# A nanobody on the helix and strand of a Nudix hydrolase domain

The surface this nanobody covers is a helix lined with charged side chains, a neighboring strand with hydrophobic ones, and the loops nearby. It belongs to a Nudix hydrolase domain-containing protein from Vallitalea. Every structure and outcome here is a computational prediction, with no experimental measurement behind it.

Target sequence: MNIEFYDFLSDNDKLKFVVINARYKDEWIFVRHKERDTWEMPGGHIEKDEMPDKAAGRELYEETGAIDYKLIPICDYSVEIDGIKNYGRLYYADVVKLDDLGDFEIAEIMTKEELPTKLTYGEIIPILHKKIVSELELRDYKT

Starting nanobody: QVQLVESGGGLVQPGRSLRLSCAASGYTIDDAFMAWYRQAPGKQRELVASIHDKDRTYYADSVKGRFTISRDNGKNTVYLQMNSLKPEDTAVYYCNVIGLNYWGQGTQVTVSS

Co-folded model of the target and the binder:
């Protein structure tokens, strides 16, 4: 498994995923899918012909119920597993208001200061989370 | 280049109605998450209403039952129907894509006897 980071790729067609490190009341939002007992950051696949920023807003809403926030693109990344390389875009979201979850794939959300111990992508999520936090610190954002 | 242009504001008496329009260019609102915000003097901008996928809508408690957000994809335009207006609804009203920074000039709504 190999993870690389990029400034924003000029070809959005390479991007398959968006990942959002979302902060609400000074804690990070993590989500648990209905069929899992593990936690992850909000995110998912970019749909056909969907702009990355639109996909990030959609996934954030669908997975957390966030209805008022500021969304900041951070960088692009790649993950290579079993010879297959996939690209995504990392976001920070400063969430002001959550609404109730609808009938979506998410069973539960939680907020924590630190990463949960039981992560769906145990090697990937800490690396992406750390990258987003370090980029926010470099830009002098409050997290 | 994305532009969002608000119109339809004005001075009205309490209890009256206004309809605000938000014309978009450079951005397709068809399946976008759109919102109306307002900012009164000396206050922070606050969410008033939003419209999401499949035209699901959300409203601030202070306007629920009085305001209605809608869109016309053919005109690439979002609307806010404001009924039973109160003095506390006085503000500059803005539309935007939720989470993004396409702020325009807004449209002034003043509710006063």
């Amino acid at each position: 498994m190999n993870i690389e980071f990029y400034d924003f790729l000029s070809d959005n067609d390479k991007l398959k995923f968006v990942v959002i490190n979302a902060r609400y009341k000074d804690e990070w939002i993590f989500v648990r899918h209905k069929e899992r007992d593990t936690w992850e950051m909000p995110g998912g696949h970019i749909e056909k012909d969907e702009m990355p920023d639109k996909a990030a807003g959609r996934e954030l809403y669908e997975e957390t119920g966030a209805i008022d926030y500021k969304l900041i693109p951070i960088c692009d990344y790649s993950v290579e597993i079993d010879g297959i390389k996939n690209y995504g875009r990392l976001y920070y979201a400063d969430v002001v208001k959550l609404d109730d979850l609808g009938d979506f794939e998410i069973a539960e959300i939680m907020t924590k200061e630190e990463l949960p111990t039981k992560l769906t992508y145990g090697e990937i999520i800490p690396i992406l989370h750390k990258k987003i936090v370090s980029e926010l610190e470099l830009r002098d954002y409050k997290t | 280049q994305v532009q969002l242009v608000e119109s339809g504001g004005g001075l009205v008496q309490p209890g009256r109605s206004l309809r605000l329009s938000c014309a978009a260019s450079g951005y397709t609102i068809d399946d976008a998450f759109m919102a109306w915000y307002r900012q009164a003097p000396g206050k922070q901008r606050e969410l008033v209403a939003s419209i999401h996928d499949k035209d699901r809508t959300y409203y601030a408690d202070s306007v629920k039952g009085r305001f209605t957000i809608s869109r016309d994809n053919g005109k690439n335009t979002v609307y806010l129907q404001m009924n039973s207006l109160k003095p506390e609804d006085t503000a500059v009203y803005y539309c935007n894509v939720i989470g993004l920074n396409y702020w325009g000039q807004g449209t002034q709504v003043t509710v006063s006897s």

Numbering runs sequentially along each chain, without an antibody scheme. Each mutant is built on the best design so far and compared with it.

## The CDR loops across helix and strand

The first mutant puts phenylalanine in place of Tyr27 and aspartate in place of Gly99, and it ranks far lower. The binder's Gly99, in CDR3, had formed a backbone hydrogen bond with target Leu71. A side chain may be hard to fit there in these surroundings, but the mutant has no reliable pose to check.

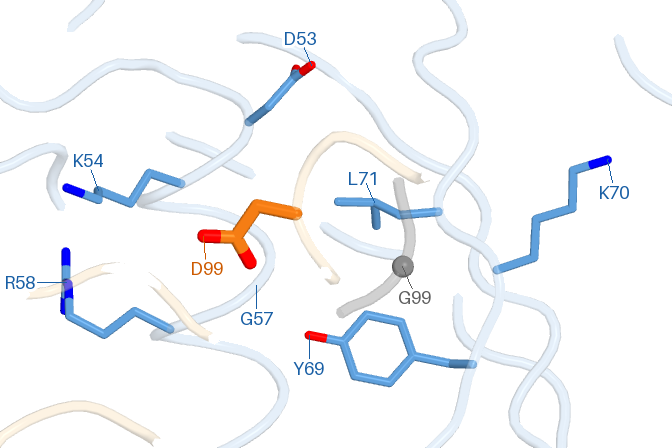
Aspartate in place of Gly99, overlaid on the earlier pose near target Gly57, Tyr69 and Leu71, with the old side chain gray, the new one orange and the target blue. Throughout, dashed lines are the polar contacts of just the one model drawn; the discussion ignores those that don't recur across predictions.

With glycine in place of Tyr27 and methionine in place of Phe33, the ranking holds about level, and neither is kept. Tyr27 had only grazed target Lys54. Methionine covers the same target residues as Phe33 (Gly57, Arg58 and Tyr61), suggesting that this CDR1 position can do without a ring.

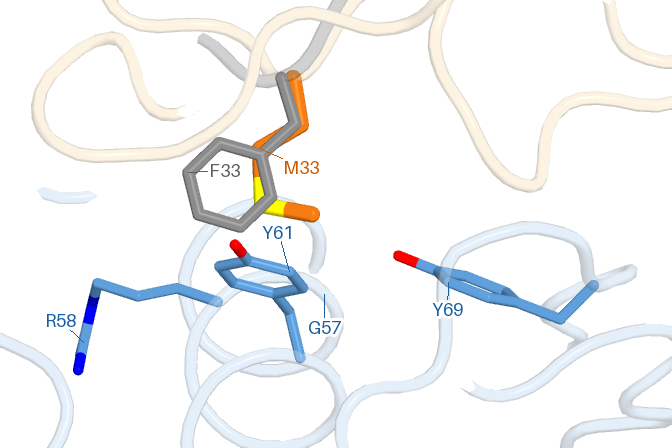
Methionine in place of Phe33, with target Gly57, Arg58, Tyr61 and Tyr69.

Glutamate in place of Asp31, together with threonine in place of Ser50, ranks higher and becomes the best design so far. Glu31 brushes target Lys54 just as aspartate did, while Thr50 newly grazes target Ile67. Such faint contacts leave the gain largely unexplained.

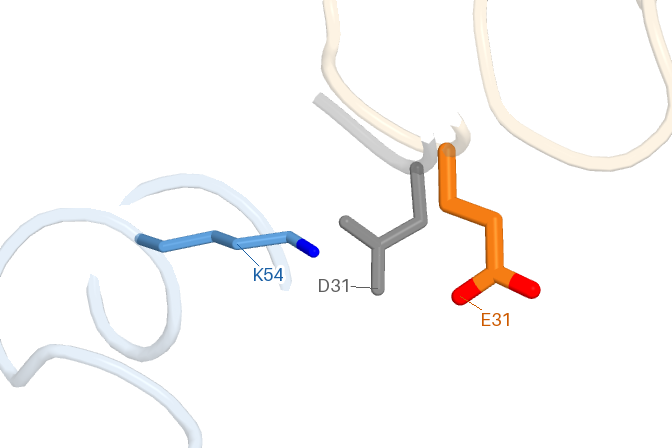
Glutamate in place of Asp31, with target Lys54.

Next come proline in place of Asp53 and aspartate in place of Gly99, a pair that ranks far lower. The binder's Asp53, in CDR2, sat near the like charge of target Glu62. Removing it should ease repulsion, yet no dependable pose emerges.

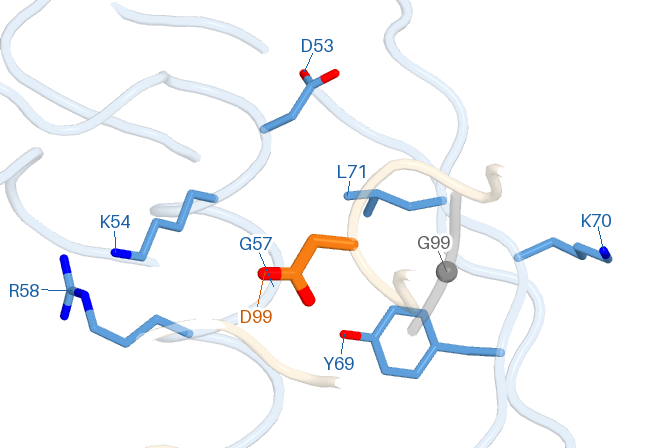
Aspartate in place of Gly99, overlaid on the earlier pose near target Gly57, Tyr69 and Leu71.

A mutant with methionine in place of Glu31, leucine in place of Gly99 and glutamate in place of Asn101 also ranks far lower. Its placement is uncertain. Of the replaced residues, only Gly99 had a firm contact, so crowding near the target strand is a plausible cause.

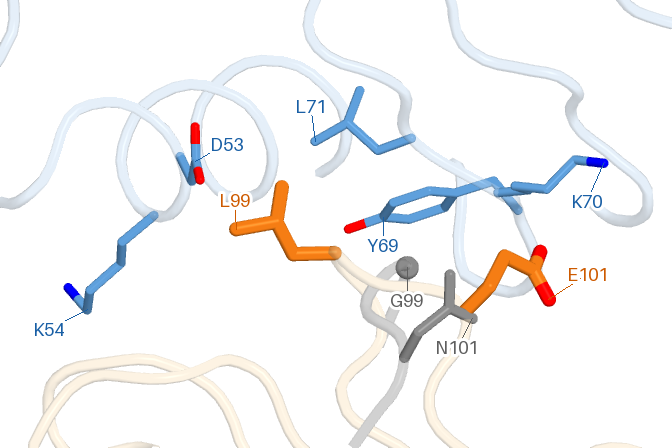
Leucine in place of Gly99 and glutamate in place of Asn101, with target Tyr69, Lys70 and Leu71.

Leucine in place of both Thr50 and Tyr58, plus histidine in place of Leu100, sends the ranking far lower. The binder's Tyr58 had rested against target Ile67, Lys97 and Asp99. Leucine may not span that patch, though no clear pose confirms it.

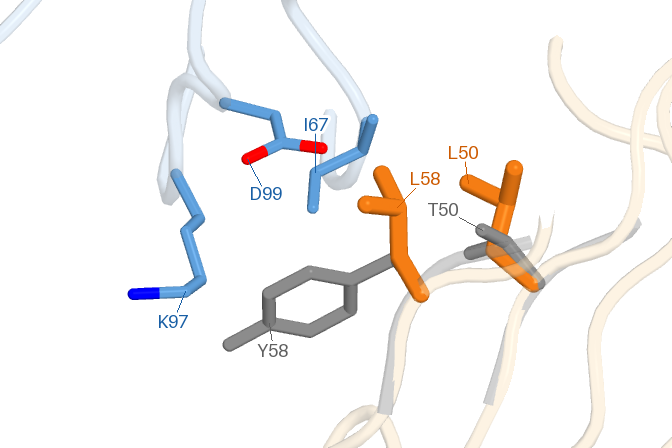
Leucines in place of Tyr58 and Thr50, overlaid on the earlier pose near target Ile67, Lys97 and Asp99.

## The helix face and its edges

With leucine in place of Phe33 and proline in place of Leu100, the design ranks far lower. Leu33 trades target Gly57 and Arg58 for Ile67, keeping Tyr61, and Pro100 leans on target Asp53. The binder's Tyr37 gains a hydrogen bond to target Asp68, but Gly99 loses its backbone bond and Glu31 nears the like charge of target Glu47. The losses apparently outweigh the gains.

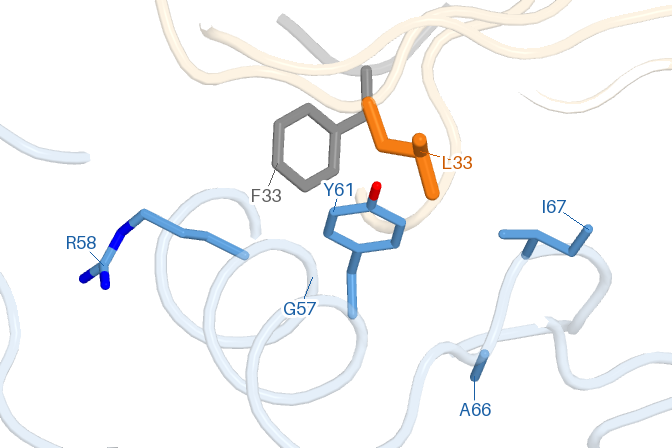
Leucine in place of Phe33, with target Gly57, Arg58, Tyr61 and Ile67.

Tyrosine in place of Phe33, serine in place of Tyr58 and isoleucine in place of Leu100 together rank far lower, with no settled pose. The added hydroxyl might crowd the target helix, or serine might leave target Ile67 uncovered.

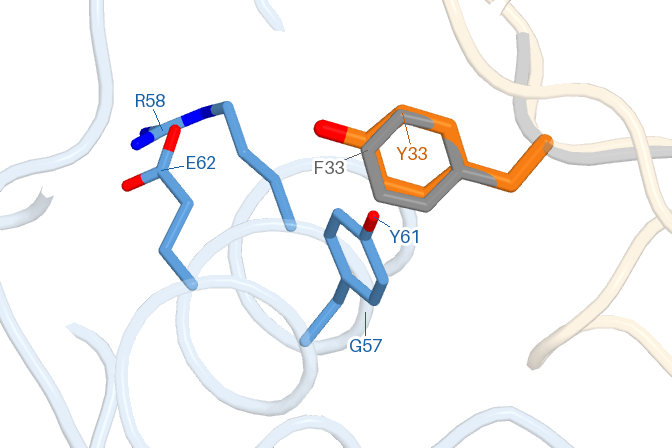
Tyrosine in place of Phe33, overlaid on the earlier pose near target Gly57, Arg58 and Tyr61.

Phenylalanine in place of Asp53 and isoleucine in place of Gly99 give a mutant that ranks far lower and cannot be placed reliably. Both add hydrophobic bulk, one beside target Glu62 and the other where the two backbones met at target Leu71. Either could be at fault.

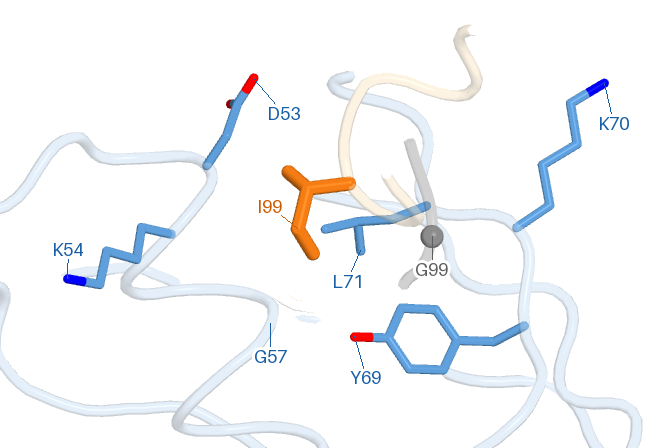
Isoleucine in place of Gly99, with target Gly57, Tyr69 and Leu71.

Lysine in place of Thr28, asparagine in place of Phe33 and aspartate in place of Gly99 rank higher as a set, and all are carried forward. Asn33 swaps packing for hydrogen bonds to target Tyr69 and the backbone of target Gly57. The binder's Asp99 also bonds to Tyr69 and nestles against Gly57 and Leu71, replacing glycine's backbone bond. Lys28 adds a backbone hydrogen bond with target Lys54, and the binder's Tyr37 bonds to target Asp68.

Both earlier mutants with this aspartate still carried Phe33. Perhaps the smaller asparagine makes room for it and completes a polar network, though no mutant isolates that pairing.

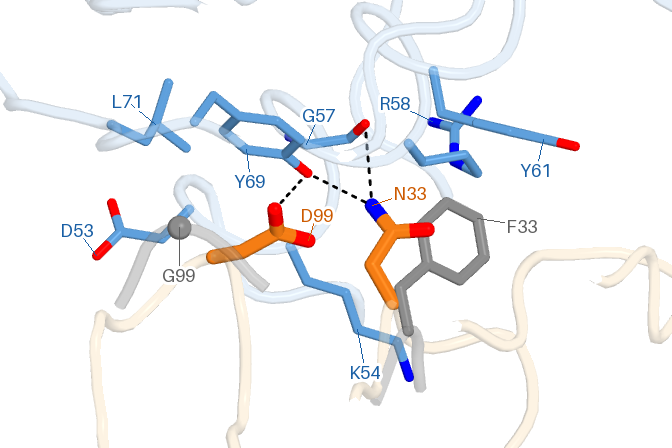
Aspartate in place of Gly99 and asparagine in place of Phe33, with target Gly57, Tyr69 and Leu71.

The ranking falls far lower with phenylalanine in place of Tyr27, alanine in place of Asp99 and aspartate in place of Leu100, and the pose becomes uncertain. Alanine cannot hydrogen bond to target Tyr69. Leu100 had lain against target Asp53, where another aspartate would probably be repelled.

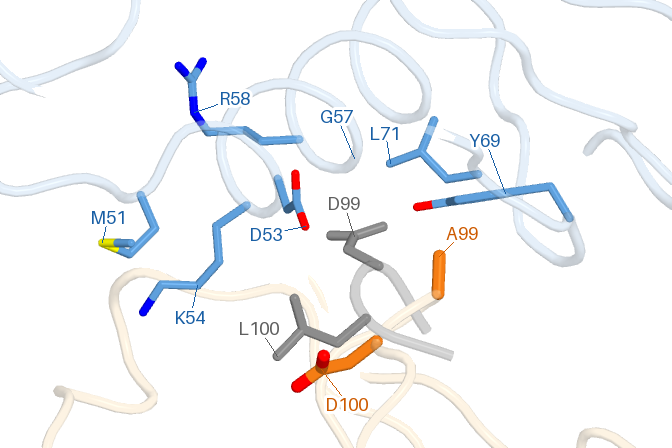
Alanine in place of Asp99 and aspartate in place of Leu100, with target Asp53, Gly57, Tyr69 and Leu71.

## CDR2 and its neighbors

Lysine in place of Thr57 with serine in place of Tyr58 ranks far lower, leaving no trustworthy pose. Thr57 had only skimmed target Asp99, so losing the tyrosine's broad packing seems the likelier cause.

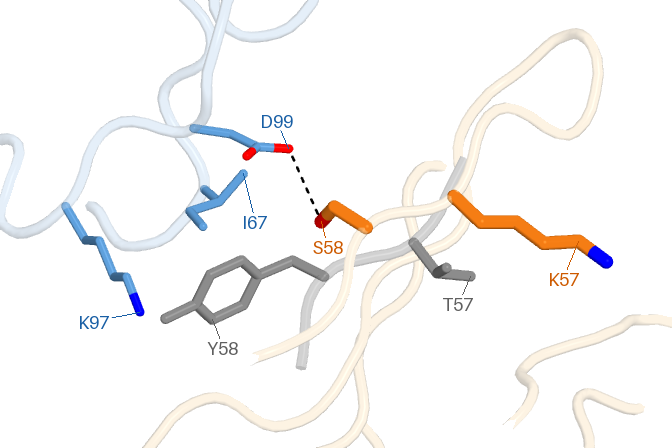
Serine in place of Tyr58 and lysine in place of Thr57, with target Ile67, Lys97 and Asp99.

When tryptophan goes in place of both His52 and Asp53, the mutant ranks far lower and finds no convincing position. His52 had fitted against target Tyr61 and Ile67, and adjacent indole rings may be too large there.

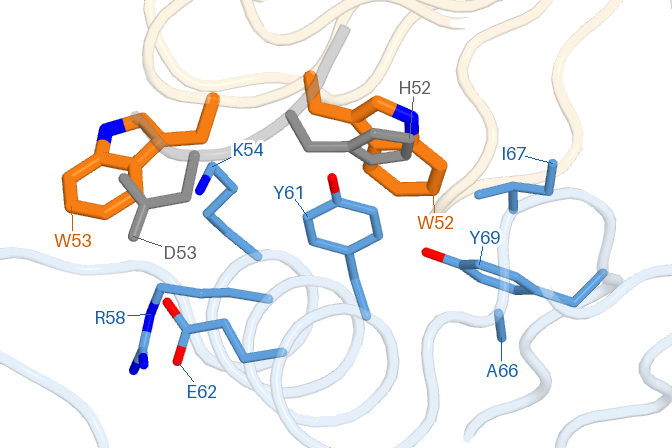
Tryptophans in place of His52 and Asp53, with target Arg58, Tyr61, Glu62 and Ile67.

Asparagine in place of Glu31 and proline in place of Asp53 rank higher, making this the best design so far. The replaced acids had sat near target Glu47 and Glu62, respectively. Now Asn31 lightly touches target Lys54 and Arg58, while Pro53 presses on Arg58 and Tyr61. Less repulsion and added packing may both help. Proline's earlier poor showing came alongside aspartate at 99, with Phe33 still present.

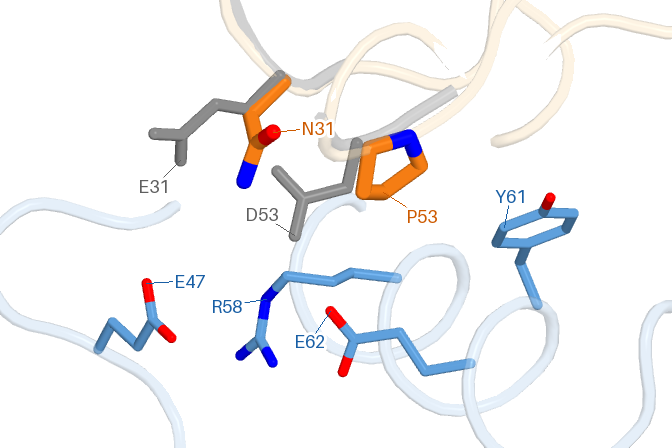
Proline in place of Asp53 and asparagine in place of Glu31, with target Glu47, Arg58, Tyr61 and Glu62.

Combining tyrosine in place of Asn31, methionine in place of Asn33 and histidine in place of Tyr58 ranks far lower, without a credible pose. Methionine was tolerated when the binder had Gly99, but it cannot reproduce asparagine's hydrogen bonds to target Gly57 and Tyr69. The other substitutions may share the blame.

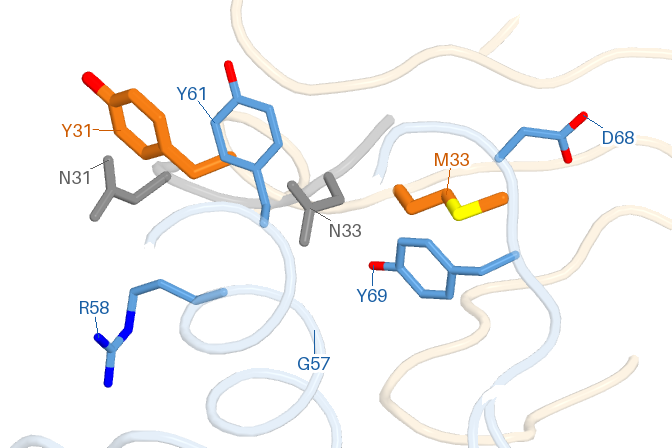
Methionine in place of Asn33 and tyrosine in place of Asn31, with target Gly57, Arg58, Tyr61 and Tyr69.

Valine in place of Tyr58 and asparagine in place of Asp99 likewise rank far lower. Val58 retains target Ile67 and Asp99 but no longer reaches Lys97. Asn99 hydrogen bonds to the backbone of target Asp53 instead of to Tyr69, and loses Leu71. A new bond from the binder's Arg56 to target Tyr61 evidently does not compensate.

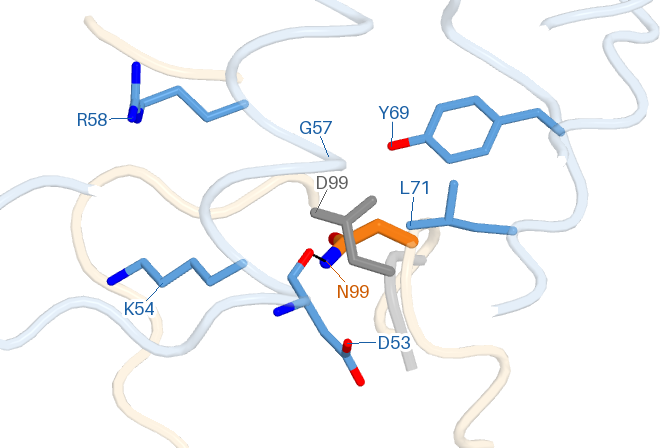
Asparagine in place of Asp99, with target Asp53, Gly57, Tyr69 and Leu71.

Glutamate in place of both Asp30 and Pro53, with glycine in place of Arg56, ranks about the same and is not kept. Glu30 preserves a backbone hydrogen bond with target Lys54. Glu53 lies against target Tyr61 and Glu62, bringing back the like charge, while Gly56 loses target Phe104. The contacts do not explain why this costs so little.

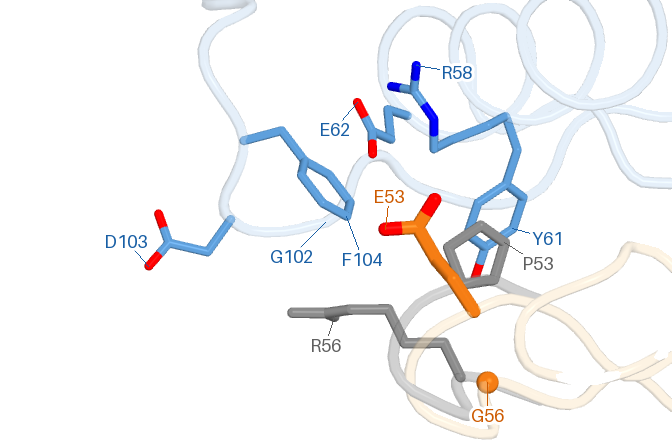
Glutamate in place of Pro53 and glycine in place of Arg56, with target Arg58, Tyr61, Glu62 and Phe104.

## The whole interface

The best design overall carries Lys28, Asn31, Asn33, Thr50, Pro53 and Asp99. It ranks far higher than the start, and its predicted interface is confident.

Final nanobody: QVQLVESGGGLVQPGRSLRLSCAASGYKIDNANMAWYRQAPGKQRELVATIHPKDRTYYADSVKGRFTISRDNGKNTVYLQMNSLKPEDTAVYYCNVIDLNYWGQGTQVTVSS

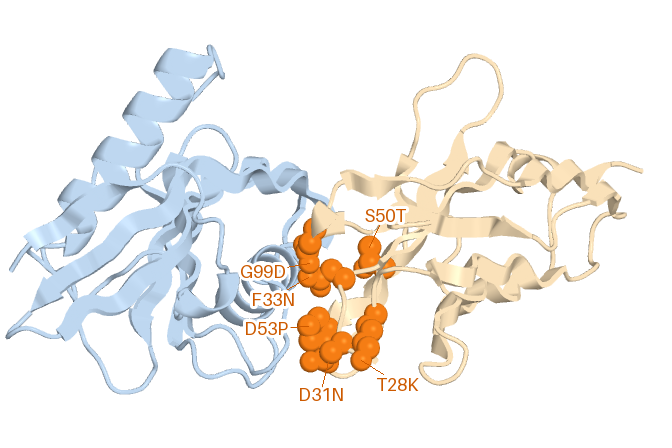
The final complex, target pale blue and binder pale orange, with side chains that differ from the start as orange spheres.

The predictions favor a compact polar pair at the center: the binder's Asn33 and Asp99, both hydrogen bonded to target Tyr69. Around it, they favor His52 and Pro53 against target Tyr61, Leu100 against target Asp53, and CDR1 backbone bonds to target Lys54. Tyr58 appears to supply the broad ring needed across target Ile67, Lys97 and Asp99, since every mutant replacing it ranks far lower, though always with other substitutions.

Neutral side chains at binder positions 31 and 53 suit the nearby target glutamates, although an acid at 53 can be tolerated. The predictions discourage large aromatics at 52 and 53, bulky hydrophobics at 99, and aspartate at 99 while Phe33 remains.